Substitutions in a nanobody against a PVC group amino acid-binding protein

Target, an amino acid-binding protein from the PVC group (possibly just one domain of it): MNNIRQLSVFLENRPGHLGQVCRALAGAGINIVTMTLADTTEFGIIRLIIREWREAKDILERAGFTVKATDVLAIEVADEPGGLEAVLRTAAGAGLSVEYMYAFARGTGNKAMIVICFDDPAAAAAALRTAGAGVISAEEFYSEKQK

Starting binder, a 126-residue nanobody: QVQLQESGGGLVQAGGSLRLSCAASGSLRGILLMGWYRQAPGKEREFVAGIPPFDFIKYADSVKGRFTISRDNAKNTVYLQMNSLKPEDTAVYYCAVDAEEFTLGRYFTLEIKYYWGQGTQVTVSS

The site lay mostly on the target's strands and loops. The binder's CDR2 covered target F10 and F43, while CDR1, the framework and part of CDR3 gathered around target A38 to E42. The rest of CDR3 reached target R47, the strand bearing M101 and Y102, and helical L84 and L88. Numbering is sequential along each chain, not by an antibody scheme.

All structures and outcomes here were computed, not measured. Each variant was built on, and compared with, the best design so far, called the incumbent.

Variant 1. F54->V/L104->F changed two hydrophobic binder residues: F54 in CDR2 had rested against target F10 and K68, and L104 in CDR3 against target L84, E85 and L88. Predicted binding dropped. The complex could not be modelled reliably, so the new contacts were unknown. Valine may have been too short, or phenylalanine too bulky beside the helix.

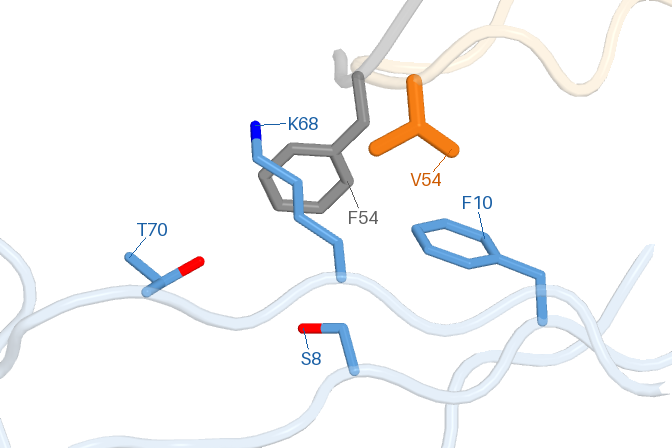
F54->V near target S8, F10, K68 and T70, with the old side chain gray, the new one orange and target residues blue. Throughout, dashed lines are the polar contacts of just the one model drawn; only those that persist from model to model count as bonds in the text.

Variant 2. In F56->S/E100->L, binder F56 had only grazed target E12 and T66, whereas E100 had formed a salt bridge with target R47. This form was predicted to grip the target less tightly, and its placement was uncertain. Leucine cannot pair with arginine's charge, making the salt bridge a plausible loss, though removing the F56 ring may also have mattered.

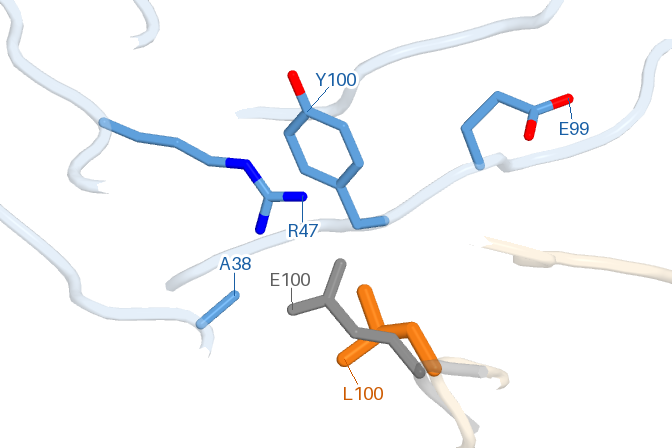
E100->L, laid onto the earlier design's pose, with target A38, R47, E99 and Y100.

Variant 3. E100->P/F108->L replaced the same glutamate along with binder F108, which had lain against target L84, M101 and Y102. The complex was expected to form less readily, and no dependable pose emerged. Proline removes the charge and restricts the backbone, while leucine offers less surface than a ring; either could have hurt.

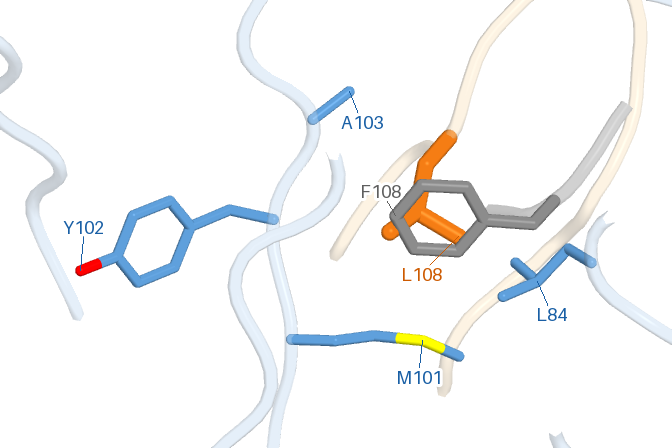
F108->L, laid onto the earlier design's pose, with target L84, M101, Y102 and A103.

Variant 4. F102->W/F108->I altered both CDR3 phenylalanines, F102 having touched target V98 and M101, and F108 the neighbouring patch. Modelled binding deteriorated against the incumbent, again without a trustworthy pose. The shapes of the original rings may have suited this surface better than a larger indole and a branched aliphatic chain.

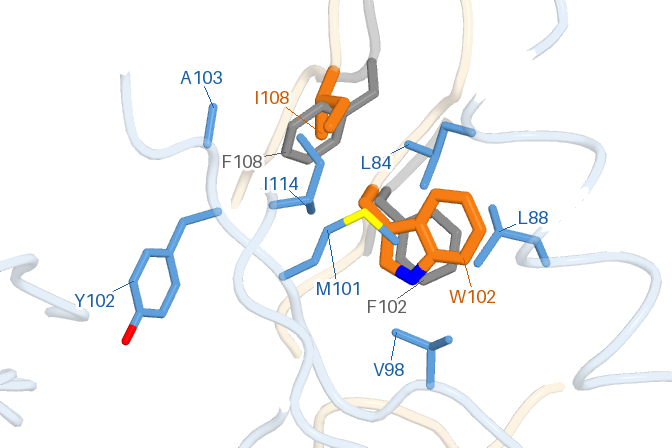
F102->W and F108->I with target L84, L88, V98, M101, Y102, A103 and I114.

Variant 5. L110->R replaced a CDR3 leucine that had just brushed target M101. It outperformed the incumbent in the prediction and was carried forward. The arginine hydrogen-bonded to the backbone of target L37. A long polar side chain apparently made better use of this position, despite bringing its positive charge near target R47.

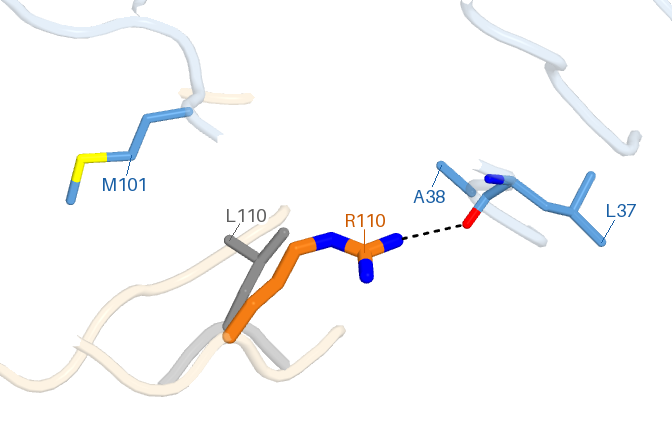
L110->R with target L37, A38 and M101.

Variant 6. P52->L/F56->Y changed CDR2, where P52 had contacted target F10 and F43, and F56 now sat against target F10 and T66. Stronger binding was predicted, and both substitutions were kept. L52 retained proline's partners, while Y56 added packing and a hydrogen bond with target K68. Binder P53 gained contact with target F10 and F43, and Y37 with target E42, although L33 left target F43. A snugger CDR2 and the new hydroxyl probably helped, but their contributions were not separated.

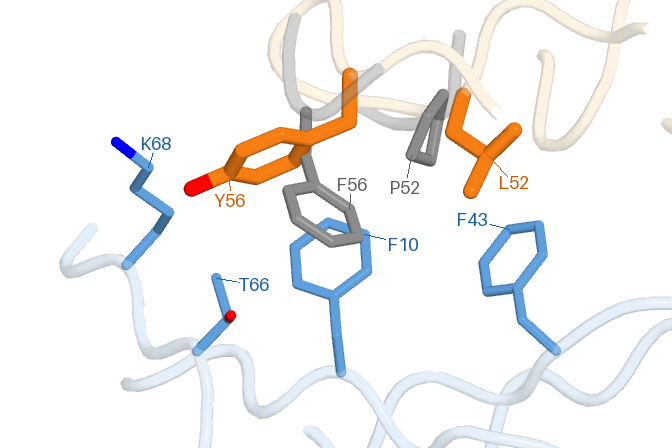
P52->L and F56->Y with target F10, F43, T66 and K68.

Variant 7. R29->F/F108->L replaced a CDR1 arginine that had hydrogen-bonded to target S97, and the ring that by now spanned target L84, M101, Y102, A103 and I114. Computed binding fell. F29 found target V98 and M101, but L108 held only target Y102 and A103, and binder L104 lost target L88. Leucine seemed too small for the patch, although the lost hydrogen bond could share the blame.

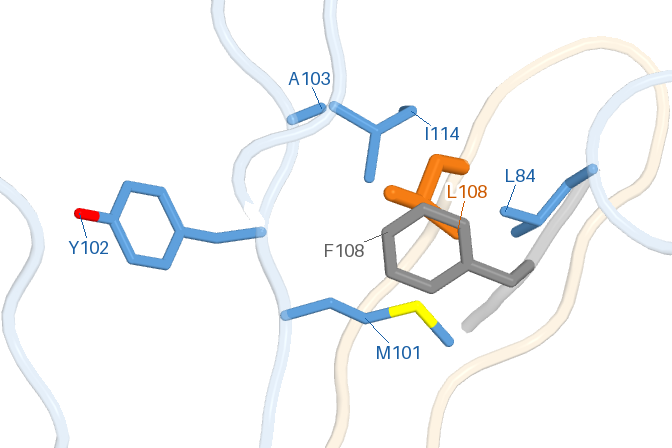
F108->L with target L84, M101, Y102, A103 and I114.

Variant 8. In P53->S/R110->Y, binder P53 had nestled against target F10, F43 and I45, and R110 had bonded to the target L37 backbone. The predicted grip was far weaker, with no reliable model of the complex. Serine would make CDR2 more flexible and less hydrophobic, and tyrosine might not reproduce arginine's bond.

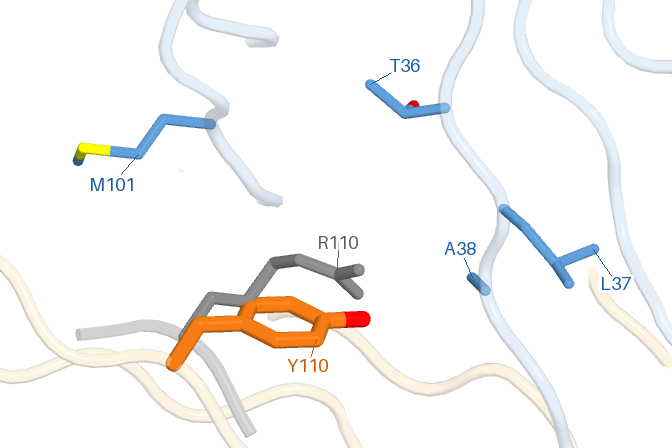
R110->Y with target T36, L37, A38 and M101.

Variant 9. P53->L/I112->Y replaced that proline together with binder I112, which had touched target A38 and D39. The complex was expected to form much less readily. Y112 contacted target A38 and bonded to the target L37 backbone, but L53 kept only target I45. Binder Y56 also lost its packing with target T66 and K68, and F108 with target A103. Proline may have been holding CDR2 in shape, though the bulky tyrosine could also have shifted the binder.

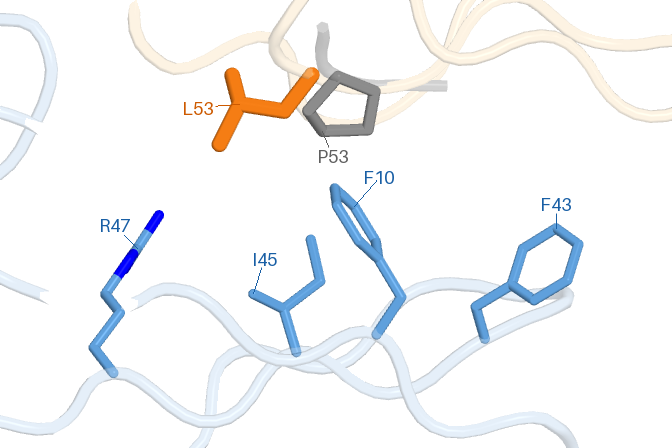
P53->L with target F10, F43, I45 and R47.

Variant 10. L104->V shortened the binder side chain lying along target L84, E85 and L88. Predicted binding held steady, and the incumbent stayed. Valine reached the same residues, while binder I112 lost target A38. A smaller hydrophobic group apparently sufficed here.

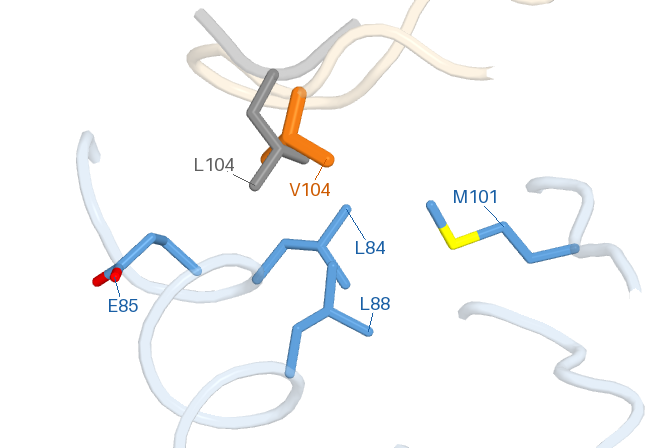
L104->V with target L84, E85, L88 and M101.

Variant 11. L32->R/K58->S changed binder L32, which had leaned on target A38 and T40, and K58, which had hydrogen-bonded to the target E42 backbone. It fell far short of the incumbent in the prediction and could not be placed with confidence. Arginine may have crowded a spot close to target R47, and serine was probably too short to replace lysine's bond.

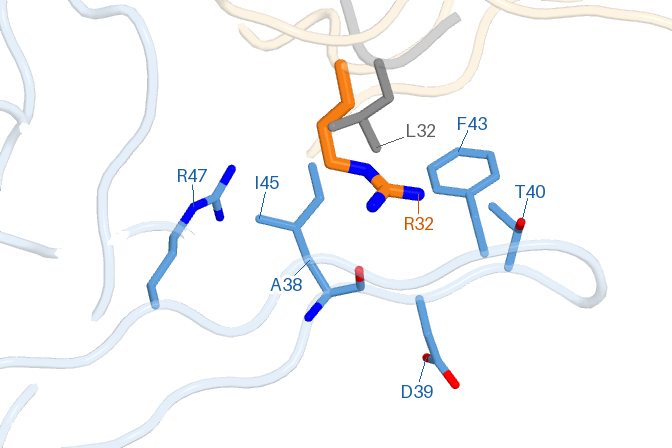
L32->R with target A38, D39, T40, F43, I45 and R47.

Variant 12. D98->H/I112->T involved binder D98, by then touching only target T40, and I112, next to target A38 and D39. It was expected to bind more strongly and became the incumbent. H98 stayed against target T40, and T112 hydrogen-bonded to the target D39 backbone. Binder L33 gained target E42, and R110 no longer sat close to target R47. The new bond and the removal of a negative charge near an acidic stretch were both plausible causes.

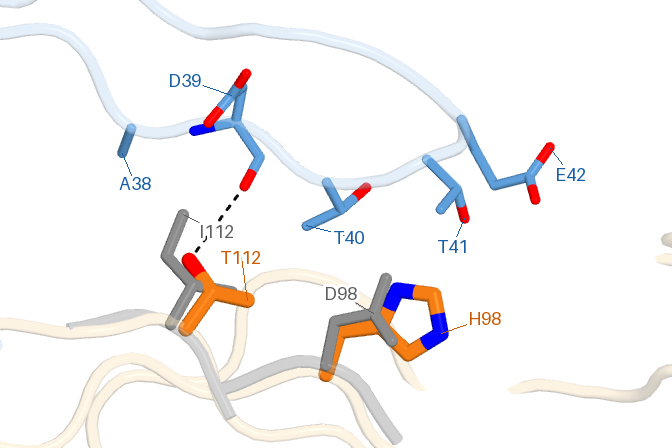
D98->H and I112->T with target A38, D39, T40, T41 and E42.

Variant 13. K58->Y/L104->M replaced the binder lysine bonded to the target E42 backbone and the leucine that now touched only target L88. Modelled binding declined. M104 reached target L84 as well as L88, but Y58 made no lasting contact, binder L33 lost target E42, and P53 lost target F43. This suggested that lysine had helped anchor the region, without clearing methionine.

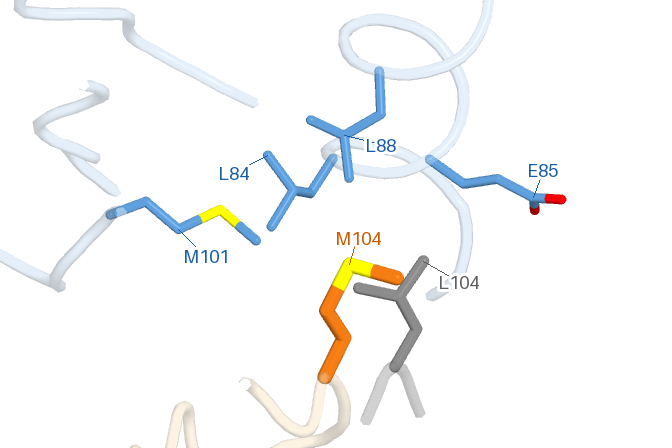
L104->M with target L84, E85, L88 and M101.

Variant 14. R106->A trimmed a CDR3 arginine that had hydrogen-bonded to the target D79 backbone. The predicted grip was about as tight as before, so it was not adopted. Alanine made no persistent contact, implying that the bond had been worth little, perhaps because water could replace it.

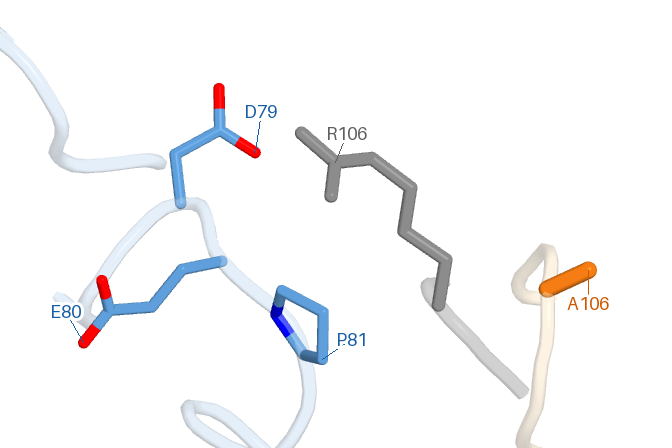
R106->A with target D79, E80 and P81.

Variant 15. A99->K changed a CDR3 residue with no consistent target contact. The complex was expected to form about as readily, and the incumbent remained. Lysine also stayed clear of the target, which probably explained the tolerance. Binder H98 gained a hydrogen bond to target T40, Y107 met target A112 and F108 met target I114, without evident benefit.

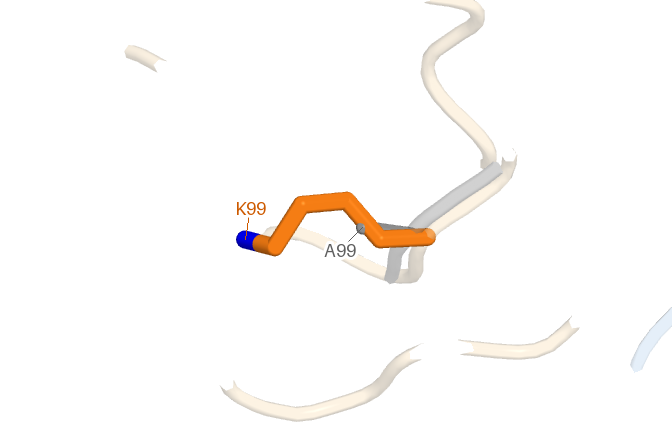
A99->K, with no target residue close enough to be drawn.

Variant 16. In L32->I/L52->Y, binder L32 had touched target T40, and L52 target F10 and F43. Predicted binding deteriorated sharply. I32 kept its partner, but Y52 and its neighbour P53 both lost target F10. Binder G30 lost a backbone hydrogen bond to target E99, and L33 lost target E42. New contacts, including a salt bridge from binder K58 to target E12, did not compensate. Tyrosine may have displaced CDR2, or isoleucine's branching may have disturbed CDR1.

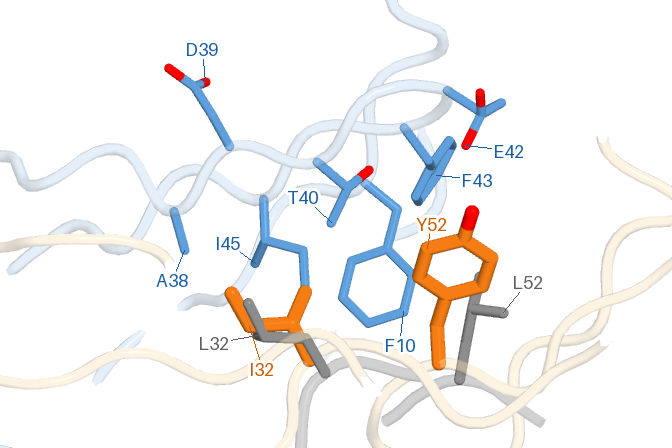
L32->I and L52->Y with target F10, A38, D39, T40, E42, F43 and I45.

The best design overall was variant 12, carrying P52->L/F56->Y/D98->H/L110->R/I112->T. It was predicted to bind far better than the start, with a confidently modelled interface.

Final binder: QVQLQESGGGLVQAGGSLRLSCAASGSLRGILLMGWYRQAPGKEREFVAGILPFDYIKYADSVKGRFTISRDNAKNTVYLQMNSLKPEDTAVYYCAVHAEEFTLGRYFTRETKYYWGQGTQVTVSS

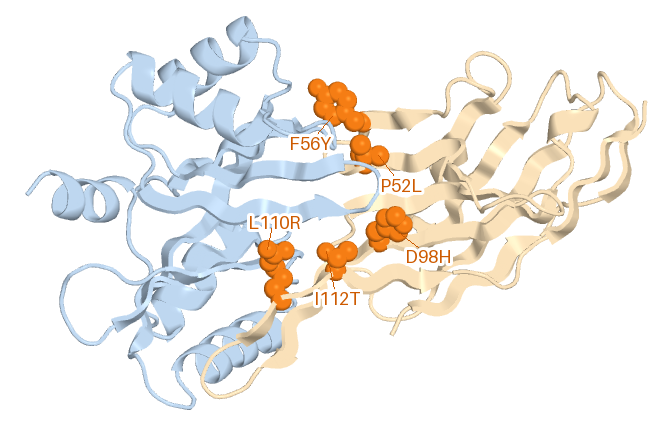
The whole final complex, with the target pale blue, the binder pale orange and side chains that differ from the start as orange spheres.

The predictions favored a binder that covered two hydrophobic patches. Around target F10, F43 and I45, that meant leucine at binder position 52, proline at 53 and aromatics at 54 and 56, with Y56 also reaching target K68. Around target L84, M101 and Y102, it meant phenylalanines at binder 102 and 108, with leucine or valine at 104 against the helix.

Between the patches, the favored contacts were largely polar: binder E100 with target R47, K58 with the target E42 backbone, T112 with the target D39 backbone, and Y37 with target T41 and E42. Binder L32 and H98 rested on target T40. Arginine at binder 110 was the only substitution that improved predicted binding alone, although its bond to target L37 was not evident in the final model. Binder positions 99 and 106 each tolerated the one change tried.

The predictions argued against replacing binder L32, P53, K58, E100 or F108, and against tyrosine at 52. Each of those warnings came from paired substitutions, so no single residue was shown to be responsible.